The target is a DUF3263 domain-containing protein from Rhodococcus, or possibly one domain of it: MIAGGRTDAERIQAWRRLCDYLARNGAVSPHARWVVNFAITWAPFGGASPAELLETFGVSPGRYIQMLREALDPHGAADYVGTVKRQLSESLLQAWAGADPARSRARRAA

The starting binder is a nanobody (VHH), numbered sequentially along its chain: QVKLQESGGGLVQPGESLTLSCAVSVRISSIPFMGWYRQAPGKQREMVASISDDGTTSYLDSVKGRFTVSRDNTKNTVKLQMNSLKPEDTAIYYCNALDFVGDRTVEYWGQGTQVTVSS

Folding the sequences together gives this model.
């Protein structure tokens, strides 16, 4: 795998491969796949703006982050599906830290 | 292409420990996910532990606190330390790797090693 790519493009591609893996295994619904792919697209920018989230999903930034967490919730799965969900969730939430109200305070202080 | 060979299985008493080892034919630092599955007679195969290339681990609930998975990139091996073994841990243990080659998902499996914990 090209996990942990050296450029933004390589990292985005690795994340899309993980999302594709989840979809091929029936682990994300079409809606969840949409939510995850949106997060991947905006990850290099630190997340999408509140306006973009309202336009695309009709939600606040906090609600969107909750939707992303729900889409990648492993539900206690002890297989590679669960492992991929945990890793992808951690990576995307970190990339979106500035857009998450709970985490943006900590990131600005750092 | 990738070959996985388990070792370290055997017959033990309850409460004893075993270390399983998995030798890998390619550099494991480039393999994003490796892990251990087990299968007992008449049961479905279940993942016991996994470890990603960044060191993140995950465990089956019933083995948390007793089993530890690790990577040794220098020796090109993945290990499973199994402590406080119980009869219900009796199974064939398989080393496994999940890799991505281009846009394809590829899983590699070892042949398995038997672990038997006498009741």
């Amino acid at each position: 795998m090209i996990a942990g790519g050296r450029t933004d493009a390589e990292r985005i591609q690795a994340w899309r491969r993980l999302c594709d893996y989840l979809a091929r295994n029936g682990a994300v619904s079409p809606h969840a796949r949409w939510v995850v792919n949106f997060a991947i697209t905006w990850a290099p920018f630190g997340g999408a703006s509140p306006a973009e989230l309202l336009e695309t999903f009709g939600v606040s930034p906090g609600r969107y982050i909750q939707m992303l967490r729900e889409a990648l919730d492993p539900h206690g799965a002890a297989d590679y599906v669960g492992t991929v969900k945990r890793q992808l969730s951690e990576s995307l939430l970190q990339a979106w830290a500035g857009a998450d109200p709970a985490r943006s305070r900590a990131r600005r202080a750092a | 292409q990738v070959k996985l060979q388990e070792s370290g299985g055997g017959l033990v008493q309850p409460g004893e420990s075993l270390t399983l080892s998995c030798a890998v034919s390619v550099r494991i630092s480039s393999i994003p996910f490796m892990g251990w599955y087990r299968q007992a007679p008449g049961k479905q195969r279940e993942m016991v532990a996994s470890i990603s290339d960044d060191g993140t681990t995950s465990y089956l609930d019933s083995v948390k606190g007793r089993f530890t998975v690790s990577r040794d990139n220098t020796k090109n091996t993945v290990k499973l330390q199994m402590n406080s073994l119980k009869p219900e841990d009796t199974a064939i243990y398989y080393c496994n790797a999940l890799d991505f080659v281009g846009d394809r998902t590829v899983e590699y499996w070892g042949q398995g090693t038997q672990v038997t914990v006498s009741s």

The site spans two mostly helical stretches of the target, one bearing L18, Y21 and R24, the other Y80, T83, V84, R86 and Q87. From the nanobody's CDR1, F33 rests against L18, Y80, T83, V84 and Q87. In CDR2, S50 and S58 hydrogen-bond to T83 and R86, respectively. From CDR3, L98, F100 and T105 lie against Y21, while N96 hydrogen-bonds to Y80. All structures and binding changes described here are computed predictions, not measurements.

S52N+F100W, applied to this binder, yields a looser predicted binder of the target. In the parent sequence, meaning the best design so far, S52 grazes the target's Q87 and F100 sits against its L18 and Y21. Both replacements are larger and may crowd their neighbours, but the design has no reliably modelled complex, and either mutation could be responsible.

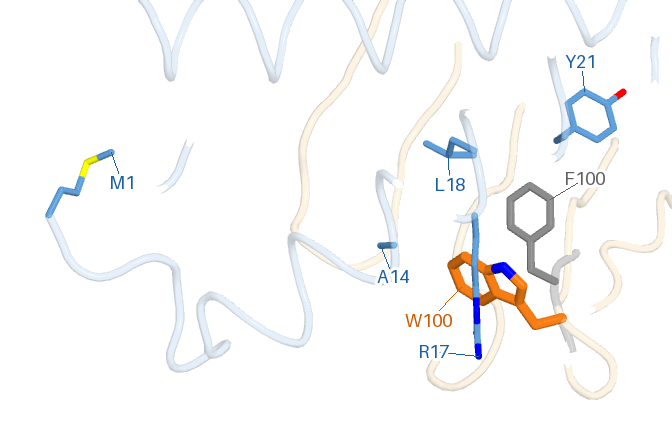
F100W near the target's R17, L18 and Y21, with the old side chain gray, the new one orange and target residues blue. In every panel, a dashed line is a polar contact in that particular model; the text counts only contacts that most of the models share.

S50E weakens predicted binding to the target. The small CDR2 serine hydrogen-bonds to the target's T83, whereas the glutamate variant finds no dependable placement. A longer side chain probably lacks room here, and its negative charge may also be unwelcome near the target's D79.

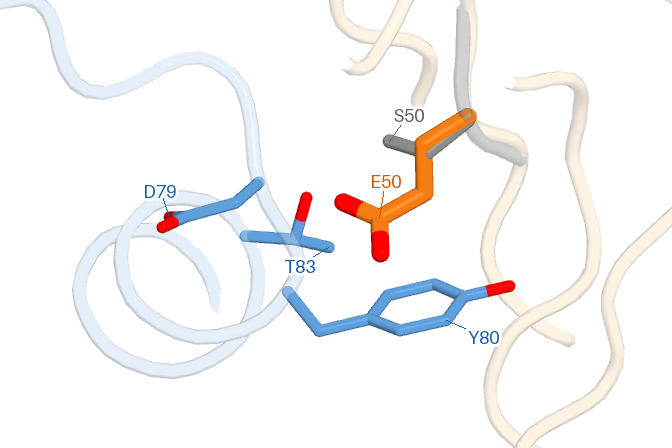
S50E laid onto the parent's pose, with the target's D79, Y80 and T83.

Computed binding strength for the G35S variant seems lower than for the parent sequence. The backbone of G35, in CDR1, hydrogen-bonds to the target's Y80; with serine, the binding mode becomes uncertain. Serine has the same backbone groups, so the likely trouble is that even a small side chain takes up space the tyrosine needs.

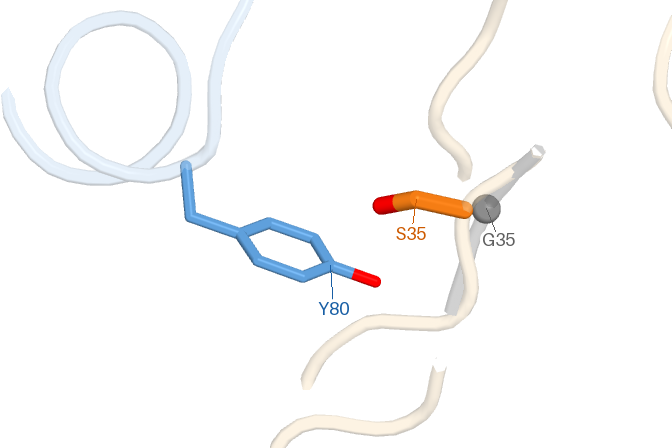
G35S laid onto the parent's pose, beside the target's Y80.

P32G yields a binder predicted to be about equivalent to the parent sequence. Neither residue at this CDR1 position touches the target consistently, yet the nanobody shifts. Its I31 meets the target's A14, Y37 hydrogen-bonds to T83, and M47 forms a backbone hydrogen bond with A78. In exchange, the target's Y80 loses its packing with F33 and its backbone hydrogen bonds from G35 and N96. These changes appear to cancel, and P32 stays.

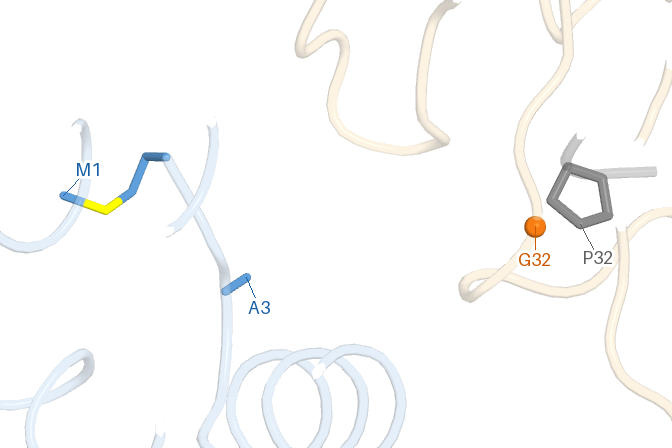
P32G with the target's M1 and A3.

S52W is expected to weaken binding to the target. A CDR2 serine that only brushes the target's Q87 becomes the largest side chain available, and no credible complex emerges. Light contact evidently need not mean spare room: the indole may run into the target helix or the nanobody's own loops.

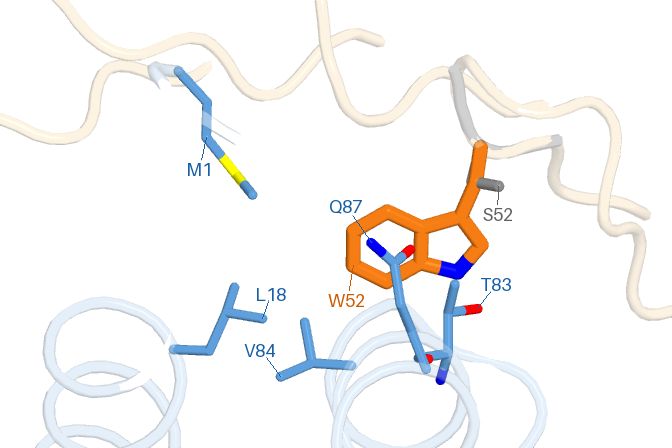
S52W laid onto the parent's pose, with the target's L18, T83, V84 and Q87.

Binding for the S50W+D53N+T105G variant is predicted to be weaker than for the parent sequence. Tryptophan replaces the hydroxyl that bonds to the target's T83, and glycine removes the CDR3 side chain that meets its Y21 and R24. The binder's D53 had only a marginal contact with Q87. The new arrangement is unresolved; crowding at 50 would fit the S50E result, but the mutations cannot be separated.

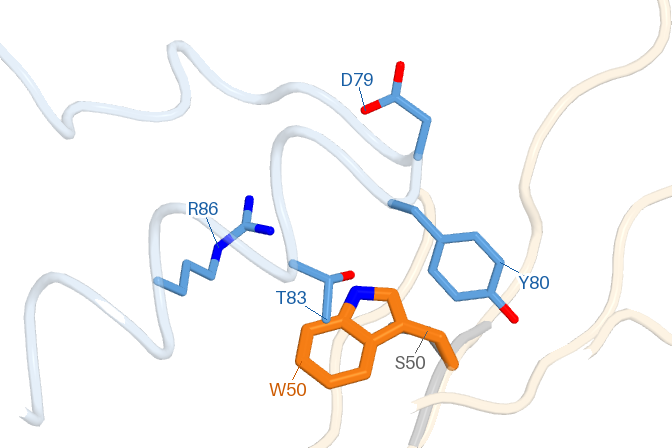
S50W laid onto the parent's pose, with the target's D79, Y80, T83 and R86.

G35T+F100Y+T105N yields a looser modelled binder, again without a trustworthy structure. Threonine adds a branched side chain where the binder's glycine meets the target's Y80. Tyrosine brings a hydroxyl to the ring that covers L18 and Y21, and asparagine alters the contact with Y21 and R24. Given G35S, position 35 is a plausible culprit, though it is not isolated here.

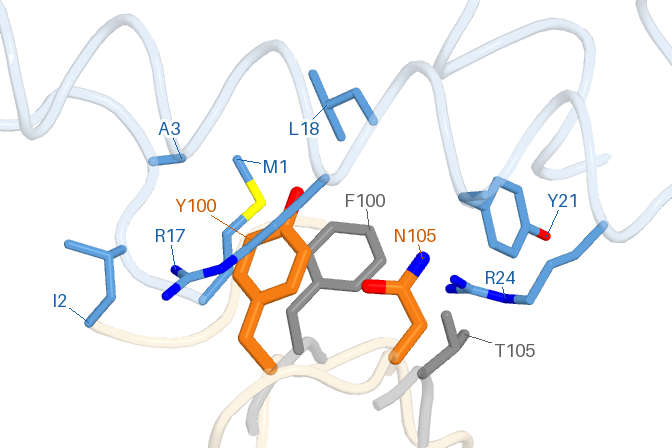
F100Y and T105N laid onto the parent's pose, with the target's R17, L18, Y21 and R24.

S50Y+F100V+G102L weakens computed binding to the target. It puts another bulky residue opposite the target's T83, shrinks the binder's cover over L18 and Y21, and replaces a flexible CDR3 glycine that skims R17. Any of these could matter, and the variant cannot be placed with confidence. The starting sequence remains the parent.

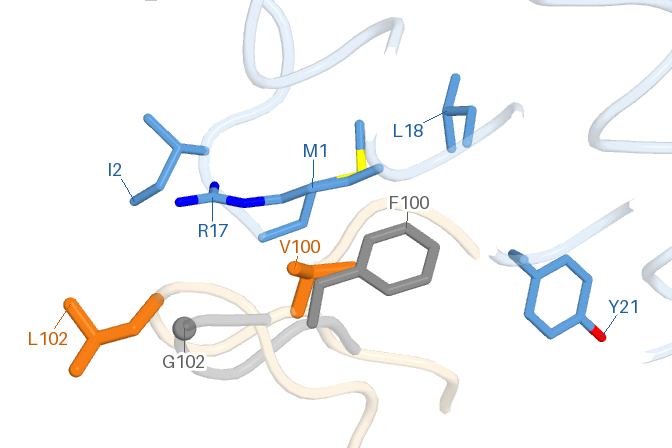
F100V and G102L laid onto the parent's pose, with the target's R17, L18 and Y21.

Predicted binding strength for the T56V+R104G variant is far higher than for the parent sequence. In CDR2, T56 scarcely reaches the target's E90, whereas V56 packs against R86 and Q87. Valine has threonine's shape with a methyl for the hydroxyl, which probably suits the hydrocarbon portions of those long side chains. Nearby, the binder's D54 gains a hydrogen bond to Q87, and the T57 backbone gains one to R86.

In CDR3, R104 has no persistent contact, while G104 lightly touches the target's R24. Removing a positive charge near that arginine may help, as may the added flexibility. The credit cannot be divided, and both mutations enter the parent sequence.

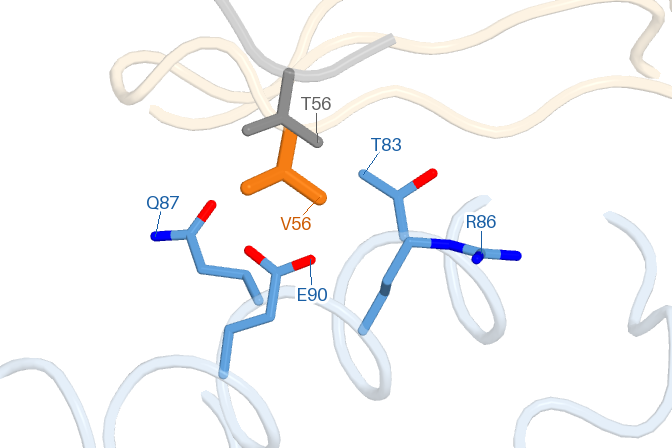
T56V with the target's T83, R86, Q87 and E90.

D54G, applied to this new parent, yields a much tighter predicted binder. The CDR2 aspartate packs against the target's Q87 and hydrogen-bonds to it, while glycine hardly touches it. The target's R86 also trades its bond with the binder's T57 backbone for one with S58. These contacts do not explain so large a gain; perhaps the aspartate is costly to strip of water, or holds the loop awkwardly. G54 is carried forward.

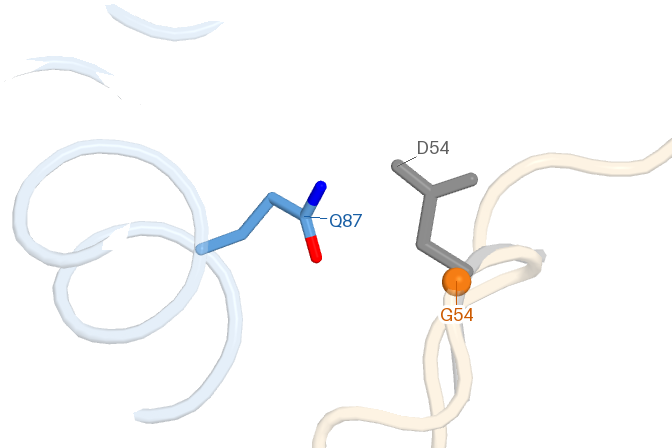
D54G beside the target's Q87.

S58N+D103T leaves predicted binding essentially unchanged. The binder's S58 hydrogen-bonds to the target's T83 and R86. N58 keeps the R86 bond and packs against G82, T83 and R86, but gives up the bond to T83. Position 103 bonds to the target's R24 through its backbone, which threonine does as well as aspartate. Neither mutation is kept.

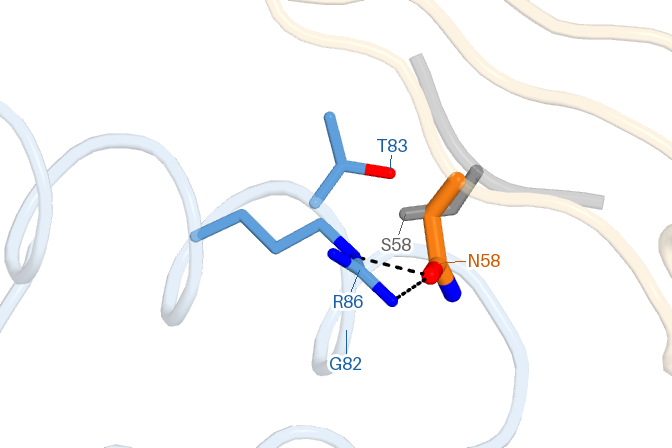
S58N with the target's G82, T83 and R86.

Modelled binding strength for the L98F+G104E variant is far lower than for the parent sequence. F98 retains the leucine's contacts with the target's Y21 and Y80 and also reaches V84, while E104 loses the glycine's light touch on R24. The nanobody moves, bringing its Y37 and E107 against Y80. It loses the G35 backbone bond to Y80, the S50 packing on that ring and the Y37 bond to D79. The larger residue at 98 may lever the interface out of register, although G104E could contribute.

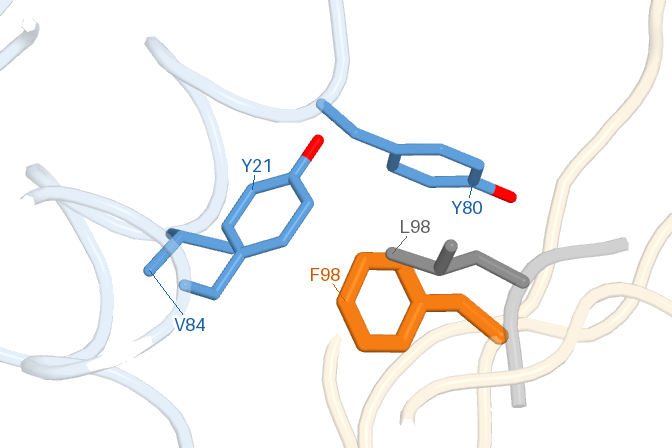
L98F with the target's Y21, Y80 and V84.

V56K+D103E+G104W yields a much looser binder in the prediction, with no well-defined complex. Lysine replaces the valine packed against the target's T83, R86 and Q87, and so brings a positive charge toward an arginine. Glutamate could in principle keep the backbone bond from 103 to R24, but tryptophan at 104 adds considerable bulk next door. Positions 56 and 104 are both reasonable suspects.

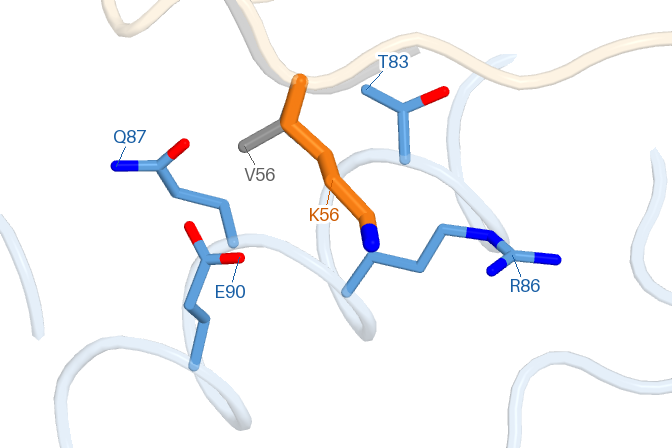
V56K laid onto the parent's pose, with the target's T83, R86, Q87 and E90.

F33Y+G35T+V56G sharply weakens predicted binding to the target. It adds a hydroxyl to the binder ring set among L18, Y80, T83 and V84, fills the glycine position beside Y80, and removes the valine's packing on T83, R86 and Q87. With several contact points altered and no reliable structure, the loss cannot be assigned to one.

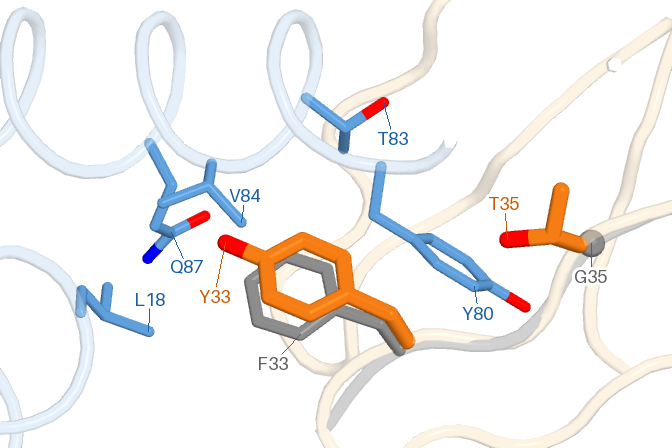
F33Y and G35T laid onto the parent's pose, with the target's L18, Y80, T83, V84 and Q87.

Computed binding strength for the E107Q variant seems level with the parent sequence. Both CDR3 residues only graze the target's Y80, so charge here appears to matter little. The target's R86 switches its hydrogen bond from the binder's S58 back to the T57 backbone, with no evident consequence. The parent keeps E107.

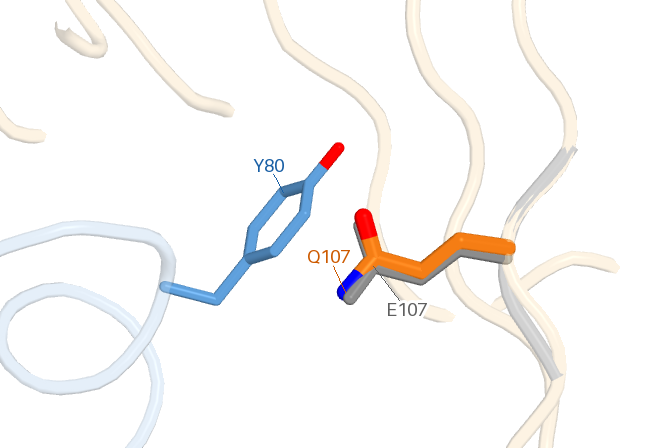
E107Q beside the target's Y80.

L98S yields a far looser predicted binder of the target. The leucine bridges the target's Y21 and Y80, linking the two halves of the site. Serine is too short and polar to offer the same nonpolar surface, which probably explains why no convincing binding mode remains.

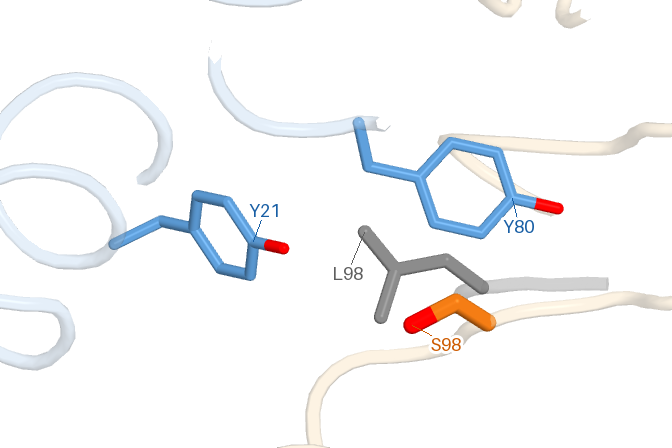
L98S with the target's Y21 and Y80.

F33Q+V56R+G104E is predicted to weaken binding greatly. A flexible amide replaces the binder's ring against L18, Y80, T83 and V84, an arginine faces the target's own R86, and glutamate takes the glycine's place near R24. The resulting complex is too uncertain to interpret, though lost nonpolar packing and charge repulsion are both plausible causes.

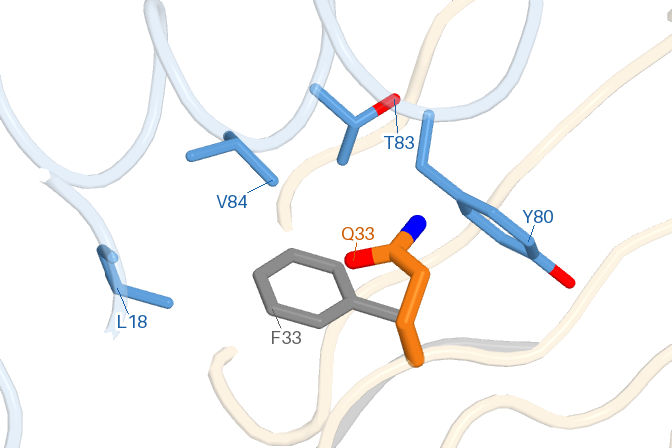
F33Q laid onto the parent's pose, with the target's L18, Y80, T83 and V84.

Predicted binding strength for the G54L+T105D+E107Q variant is higher than for the parent sequence. L54 packs against the target's Q87, which glycine barely reaches. D105 keeps the threonine's contact with Y21 and adds a salt bridge to the target's R24. Q107 still only skims Y80 and made little difference alone, so the gain probably comes from 54, 105 or both. Since leucine is accommodated, the earlier benefit of D54G may reflect losing the aspartate more than a need for glycine. All three mutations are carried forward.

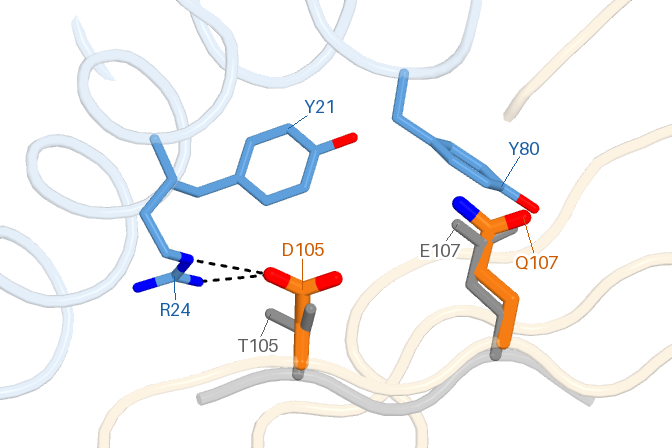
T105D and E107Q with the target's Y21, R24 and Y80.

F33Y, applied to this parent, yields a much looser predicted binder. Tyrosine keeps the phenylalanine's packing against the target's L18, Y80, T83 and V84, and adds a hydrogen bond to Q87. Elsewhere, the binder's Q107 settles against Y80 and its Y37 loses packing on D79. These modest changes do not account for the size of the drop; one possibility is that burying the hydroxyl costs more than its bond repays. F33 stays.

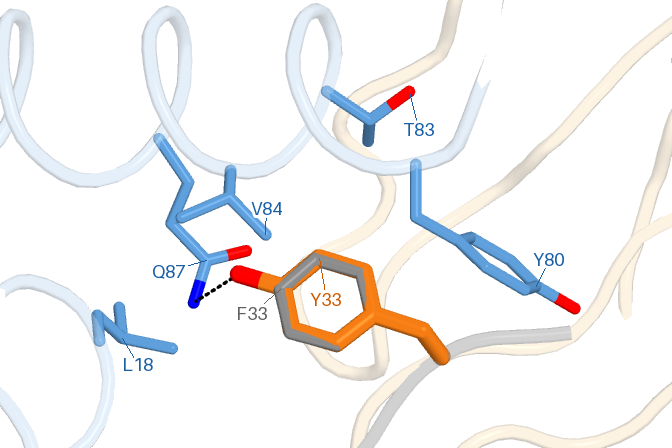
F33Y with the target's L18, Y80, T83, V84 and Q87.

The best design overall differs from the start by D54L+T56V+R104G+T105D+E107Q. It has a confidently modelled interface and is predicted to bind far more tightly than the starting nanobody.

Its sequence is: QVKLQESGGGLVQPGESLTLSCAVSVRISSIPFMGWYRQAPGKQREMVASISDLGVTSYLDSVKGRFTVSRDNTKNTVKLQMNSLKPEDTAIYYCNALDFVGDGDVQYWGQGTQVTVSS

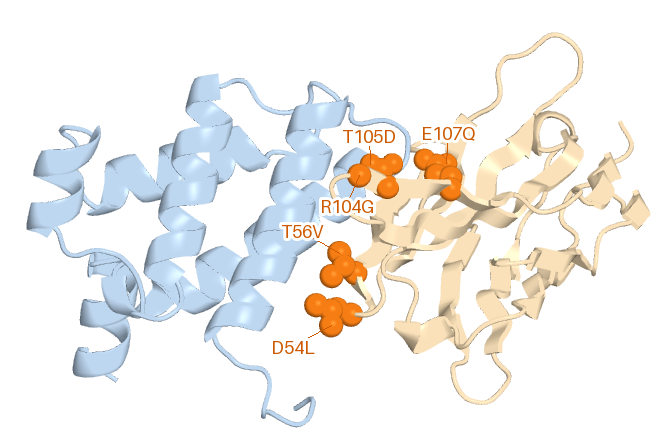
The final complex, with the target pale blue, the binder pale orange and the side chains that differ from the start as orange spheres.

For this target, the predictions favor a close, largely nonpolar fit around Y80 and the neighbouring L18, Y21 and V84. On the binder, that means phenylalanine at 33, leucine at 98 and glycine at 35, each supported by a single-mutation comparison. N96 hydrogen-bonds to Y80, and the framework residues Y37 and M47 meet D79, though none of these was varied. F100 covers L18 and Y21 and was only replaced in combinations, all predicted to be weaker.

Along the target's T83, R86 and Q87, the predictions favor small serines at binder positions 50 and 52 for hydrogen bonding, valine at 56, and leucine or glycine over aspartate at 54. Near the target's R24, they favor glycine at 104 and aspartate at 105, although both arrived alongside other mutations. Binder positions 32, 58, 103 and 107 appear to tolerate the changes tried.

The changes to avoid, by the same predictions, are a side chain at 35, larger residues at 50 or 52, a hydroxyl on the ring at 33 and a small polar residue at 98. With less certainty, the same goes for extra bulk at 98 and positive charge at 56. An added hydrogen bond or contact is not sufficient reason to keep a mutation at this site.